The target is the BetR domain protein from Occultella.

Target sequence: MDEDSEARAVDATVTATVRGLAHSRRVTSASLAQLCGIGTSQMTARLNGRASWKLREVVLLARYFQVSLDDLVSGNVSLAPRPKR

Starting nanobody, numbered sequentially along the chain: DVQLVESGGGLVQAGGSLRVSCAASGRTSSIYGMGWFRQAPGKEREFVAAIIFIIDFTYYADSVKGRFTISRDSAKNTVYLQMNSLKPEDTAVYYCAADGDNRLRLFDIGENYNYWGQGTQVTVSS

All structures and outcomes below are predictions from a structural model, and none has been verified by experiment.

Trial 1 swaps Y to F at position 32 in the binder's CDR1 and L to F at position 106 in CDR3. The pair ranks about level with the starting design, which remains the incumbent. F32 adds target A80 to the existing contact with L79. F106 adds target V10 while keeping the packing on T13 and S74 and the backbone hydrogen bond to S74. The extra nonpolar contact brings no evident benefit.

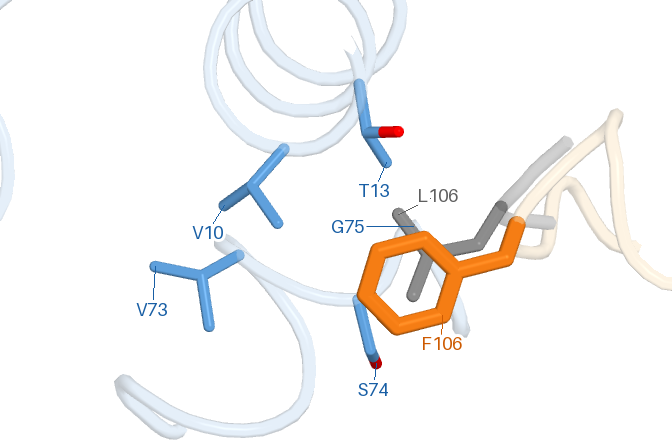
L to F at position 106 beside target V10, T13 and S74, with the old side chain gray, the new one orange and target residues blue. Dashes in these pictures mark polar contacts in a single prediction; the text goes by what most predictions agree on, which may be fewer bonds.

Trial 2 combines F to I at position 57 in CDR2 with R to S at position 105 in CDR3. It ranks worse and is dropped. In the incumbent, F57 lies against target helix residues T15 and A16, and R105 bonds backbone to backbone with target G75. The variant has no reliable placement. Isoleucine may cover the helix less well than a flat ring, but the swaps cannot be separated.

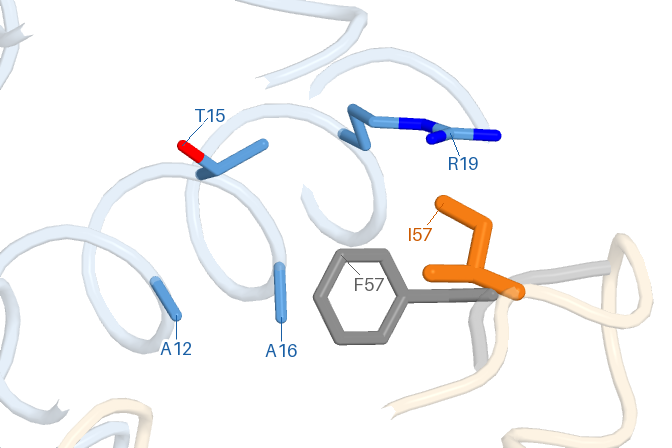
F to I at position 57, overlaid on the earlier pose, near target T15 and A16.

Trial 3 swaps L to R at position 106. This is predicted to stabilize the complex, and the variant becomes the incumbent. Arginine retains leucine's packing on target T13 and S74 and its backbone bond to S74. Binder R103 gains contact with target V77, but it also did so in trial 1, so the contacts leave the gain unexplained.

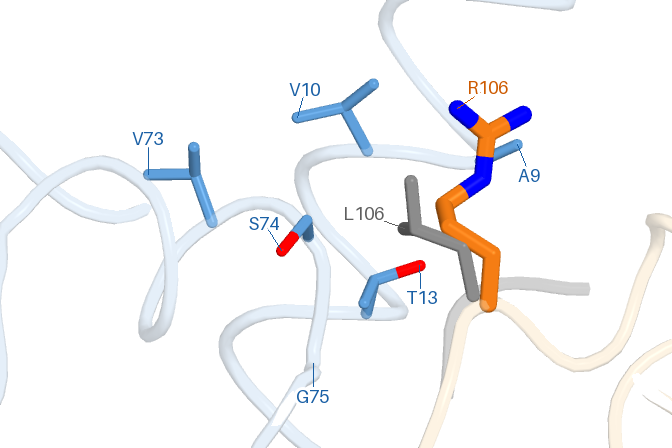
L to R at position 106, with target T13, S74 and G75.

Trial 4 swaps D to Y at position 108 in CDR3, a predicted gain that is carried forward. Aspartate only grazes target M1 and A9, whereas tyrosine packs against both. A broad ring probably suits these nonpolar residues better than a short, charged side chain. Nearby, binder R106 loses its packing on target T13.

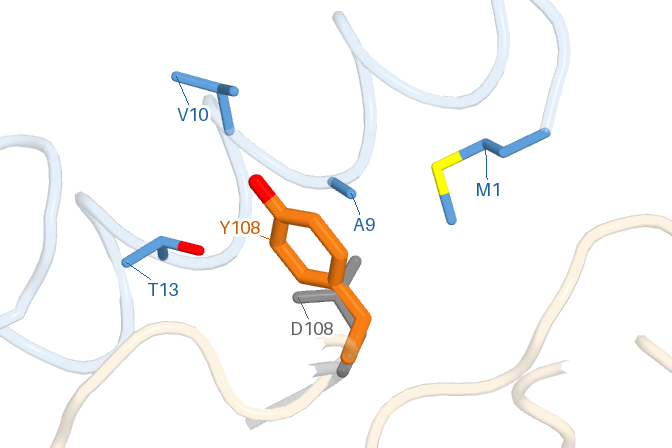
D to Y at position 108, with target M1 and A9.

Trial 5 pairs Y to E at position 59 in CDR2 with N to S at position 102 in CDR3. The variant is less likely to bind, by the model, and the incumbent stands. Y59 packs on target A9 and A12 and hydrogen-bonds to the A9 backbone, while glutamate keeps only the A12 contact. S102 forms a backbone bond with target L79, where asparagine made only glancing contact. The loss at A9 plausibly outweighs that addition, though neither swap is tested alone.

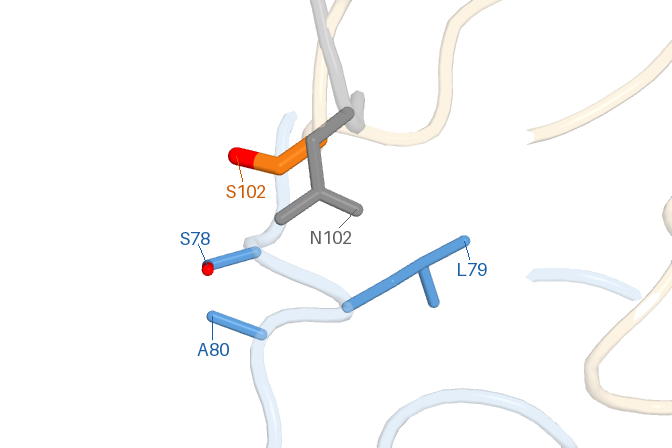
N to S at position 102, alongside target S78, L79 and A80.

Trial 6 swaps L to R at position 104 in CDR3. It is predicted to destabilize the complex severely and is discarded. L104 sits between target helix residues A16 and T17 and loop residues G75, V77 and L79, with a backbone bond to V77. With arginine, the model cannot place the binder confidently. This largely nonpolar site probably cannot accommodate a long, charged side chain.

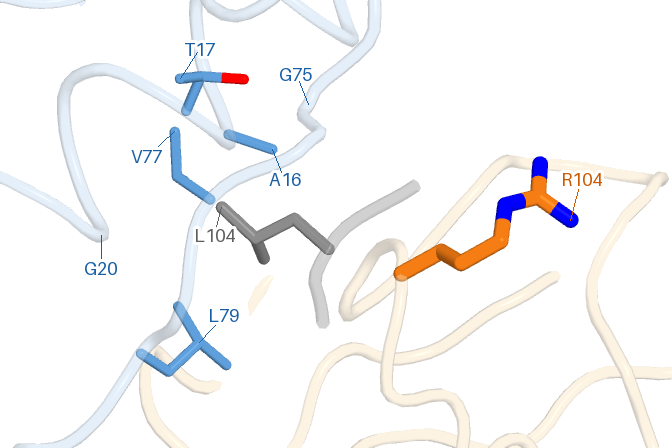
L to R at position 104, overlaid on the earlier pose, among target A16, T17, V77 and L79.

Trial 7 swaps L to Y at position 104. The result is a large predicted loss, so leucine stays. Again no dependable pose emerges. Since tyrosine is uncharged, the space between target A16, T17 and V77 seems to restrict size or shape as well.

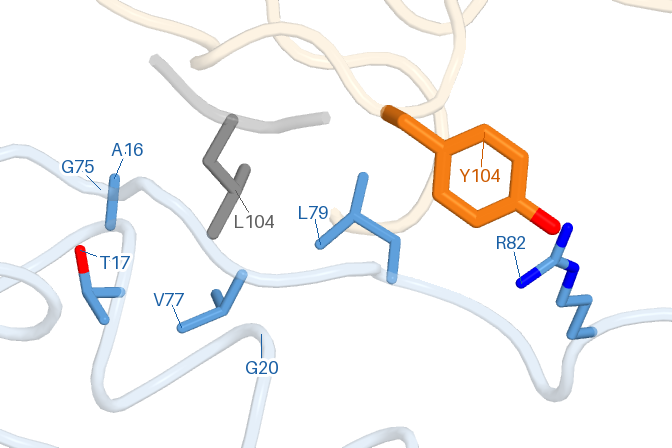
L to Y at position 104, overlaid on the earlier pose, among target A16, T17, V77 and L79.

Trial 8 swaps F to K at position 107 in CDR3. The variant ranks far worse and is set aside. F107 rests on target A12 and T13, and with lysine the binding arrangement becomes uncertain. The small side chains on this stretch of helix likely favor cover by a hydrophobic ring over a flexible, charged chain.

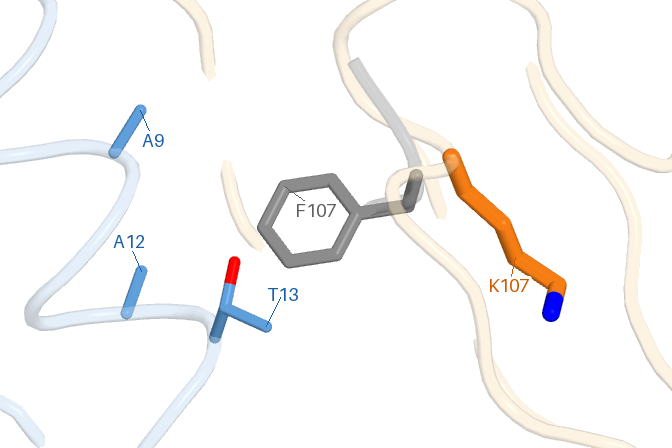
F to K at position 107, with target A9, A12 and T13.

Trial 9 swaps I to L at position 55 in CDR2. By the model, this variant is much less likely to bind, and it is not kept. Isoleucine packs on target A16, R19 and H23, with a backbone hydrogen bond to R19. Leucine holds only the R19 contacts, and binder L104 also loses its packing on target G75. The two side chains are isomers, so the position of the branch probably matters.

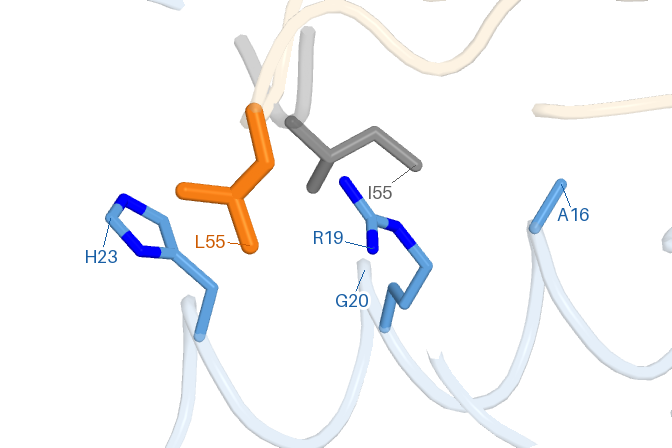
I to L at position 55, facing target A16, R19 and H23.

Trial 10 swaps I to S at position 55. This ranks worse than the incumbent, which keeps its isoleucine. Like leucine, serine retains target R19 and gives up A16 and H23, yet it costs less. Lost packing therefore cannot be the whole explanation, and leucine may additionally fit awkwardly where a small residue does not.

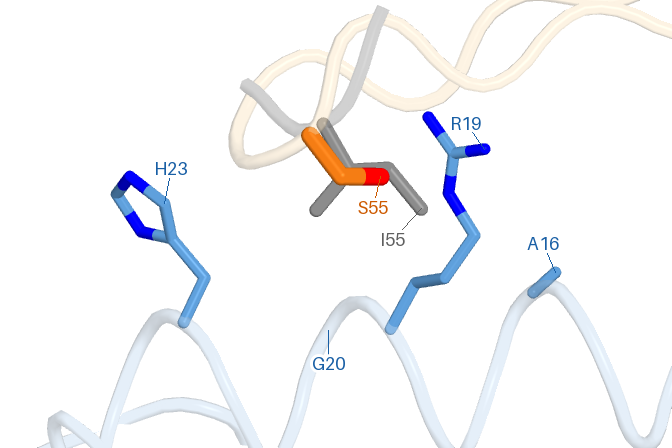
S in place of I at position 55, facing target A16, R19 and H23.

Trial 11 combines D to N at position 56 in CDR2 with R to A at position 105. The predicted stability is essentially unchanged, and the incumbent stays. Either residue at 56 just brushes target R19, and alanine preserves the backbone bond to target G75. Position 105 thus appears to work through its main chain, which makes the swap at 57 the likelier cause of the loss in trial 2.

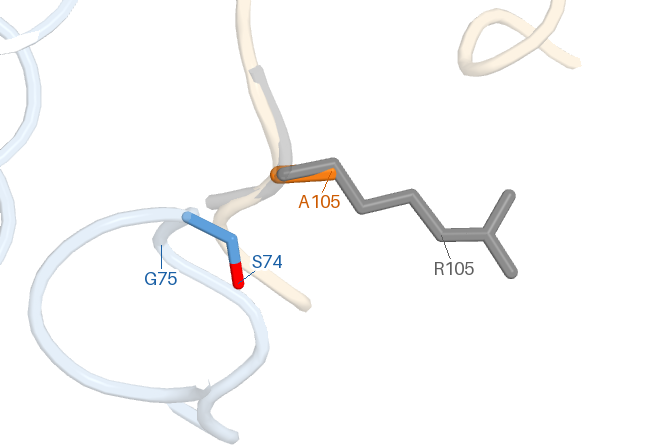
R to A at position 105, next to target S74 and G75.

Trial 12 swaps I to V at position 52 in CDR2 and L to K at position 104. Together they give a large predicted loss and are dropped. The variant has no trustworthy pose. I52 has only marginal contact with target A16 and L79, whereas L104 is closely surrounded. Lysine is the likelier cause, given the result with arginine, but it is not isolated here.

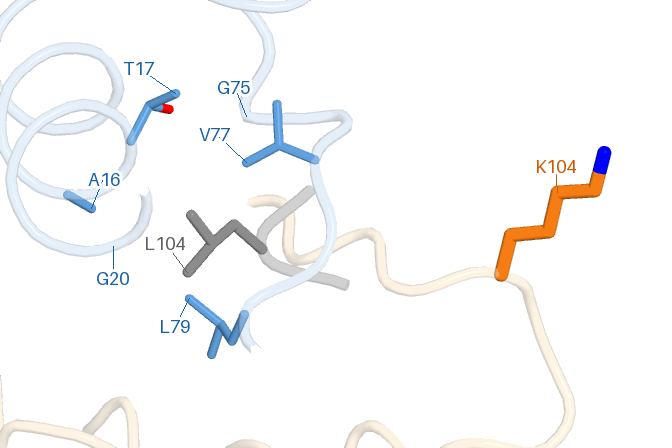
L to K at position 104, overlaid on the earlier pose, among target A16, T17, V77 and L79.

Trial 13 pairs R to K at position 105 with Y to M at position 108. The variant ranks far worse and is not adopted. K105 keeps the backbone bond to target G75, while M108 packs on target A9 but no longer on M1. Binder L104 also loses its packing on G75. Because 105 tolerated alanine, the missing ring at 108 is the more plausible explanation.

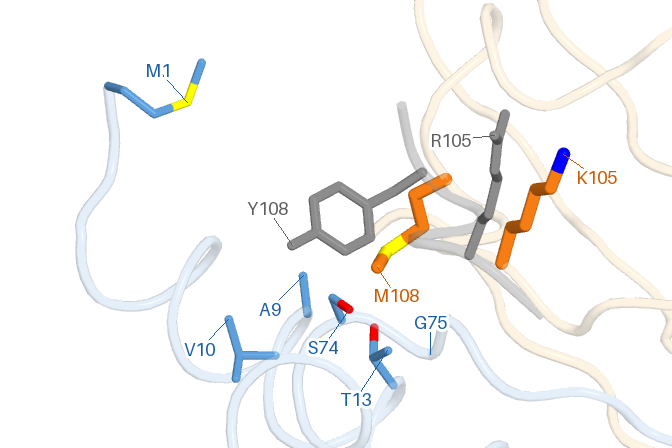
Y to M at position 108 and R to K at position 105, with target M1, A9, S74 and G75.

Trial 14 swaps N to H at position 102 and R to D at position 106. The pair is predicted to destabilize the complex, leaving the incumbent in place. H102 only skims the target loop at V77 and L79, and D106 keeps arginine's packing and backbone bond at target S74. The contacts do not account for the loss. Charge reversal at 106 could contribute.

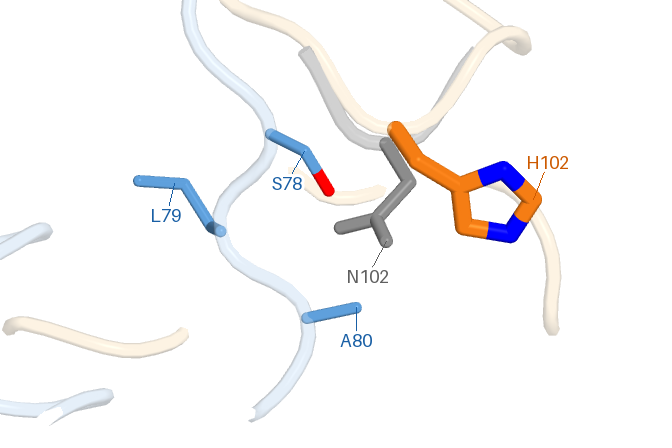
N to H at position 102, alongside target S78, L79 and A80.

Trial 15 swaps D to T at position 99 and L to I at position 104, both in CDR3. The variant is more likely to bind, by the model, and becomes the incumbent. Neither residue at 99 makes lasting contact with the target. I104 reproduces leucine's packing on target A16, T17, G75, V77 and L79 and its backbone bond to V77. A subtly better fit at 104 or an indirect effect of 99 on the loop is possible, but neither swap can be credited alone.

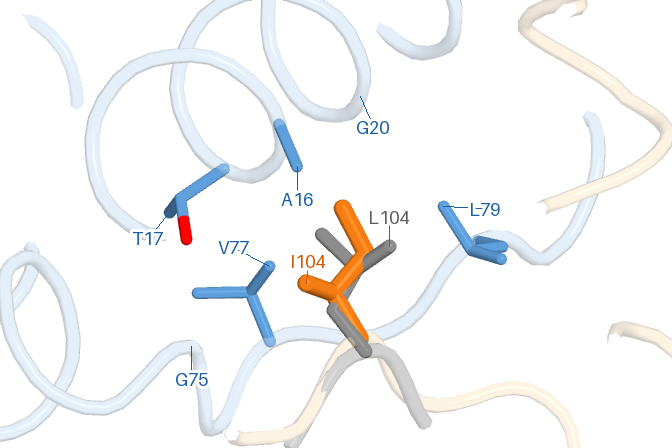
L to I at position 104, among target A16, T17, G75, V77 and L79.

Trial 16 combines R to N at position 106 with Y to F at position 108. A large predicted loss follows, and both are discarded. N106 loses its hold on target S74, including the backbone bond, and F108 packs on target T13 instead of M1 and A9. Binder Y59 also loses its contacts with A9. The interface appears to shift, though which swap drives this is unclear.

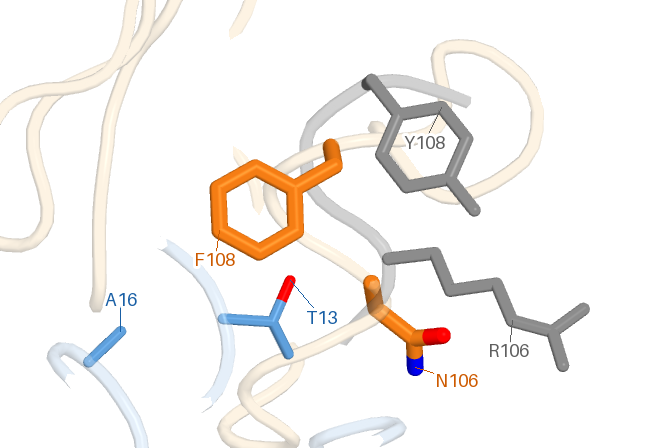
Y to F at position 108 and R to N at position 106, with the old binder overlaid on the new pose near target T13 and A16.

Trial 17 swaps Y to F at position 32. The ranking hardly moves, so tyrosine is retained. Phenylalanine packs on target L79, which tyrosine only grazes in this incumbent, but binder I104 loses its backbone bond to target V77. These changes may offset each other.

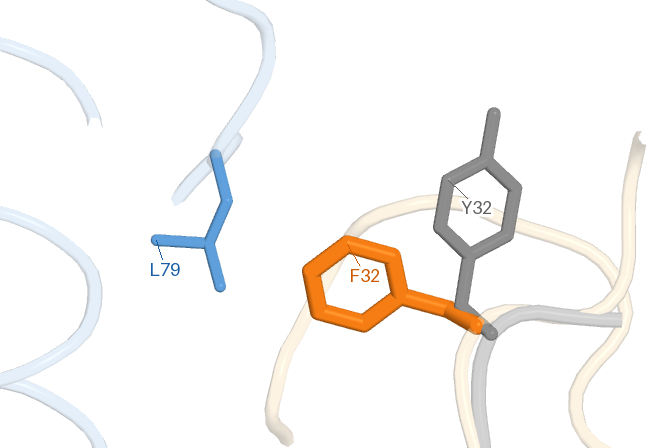
Y to F at position 32, beside target L79.

Trial 18 swaps Y to A at position 108. This is predicted to destabilize the complex greatly and is not kept. Alanine makes no steady contact with the target, leaving M1 and A9 without the ring, and the backbone bond of binder I104 moves from target V77 to G75. As a lone swap, it supports the importance of the tyrosine side chain.

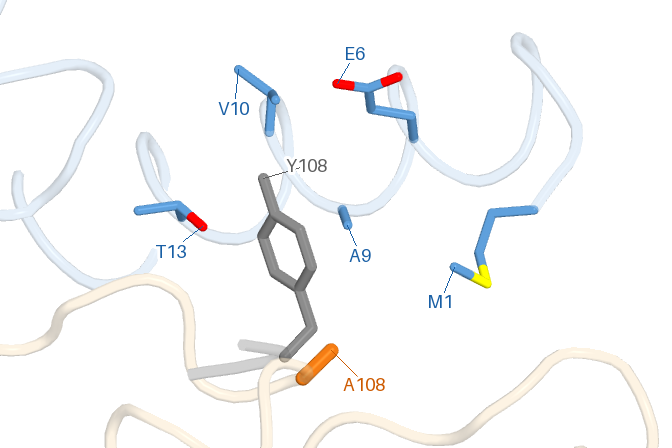
Y to A at position 108, with target M1 and A9.

The best design is the incumbent from trial 15, which carries D to T at position 99, L to I at 104, L to R at 106 and D to Y at 108. It ranks far better than the start, and its interface is predicted with confidence.

Final sequence: DVQLVESGGGLVQAGGSLRVSCAASGRTSSIYGMGWFRQAPGKEREFVAAIIFIIDFTYYADSVKGRFTISRDSAKNTVYLQMNSLKPEDTAVYYCAATGDNRIRRFYIGENYNYWGQGTQVTVSS

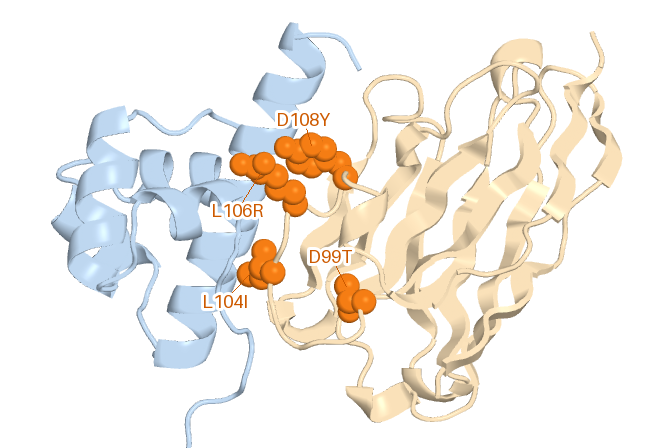
The final complex, with the target pale blue, the binder pale orange and side chains that differ from the start as orange spheres.

For this target, the predictions favor a binder that covers the helix face from A9 to H23 with hydrophobic side chains and runs its CDR3 backbone along target S74 to L79. Binder position 104 bridges the two regions and suits a medium-sized aliphatic residue, isoleucine or leucine. The helix is best served by isoleucine at binder position 55, phenylalanine at 57 and 107, and tyrosine at 59 and 108, although the evidence for 57 and 59 comes from paired swaps. Arginine is favored over leucine at 106 for reasons the contacts do not reveal. Binder D62 forms a salt bridge with target R8, but its contribution is untested.

Binder positions 32, 56 and 105 appear more tolerant, with 105 supplying mainly a backbone bond. The predictions argue against charged or aromatic residues at 104, lysine at 107, leucine or serine at 55, and giving up the tyrosine at 108 that covers target M1 and A9.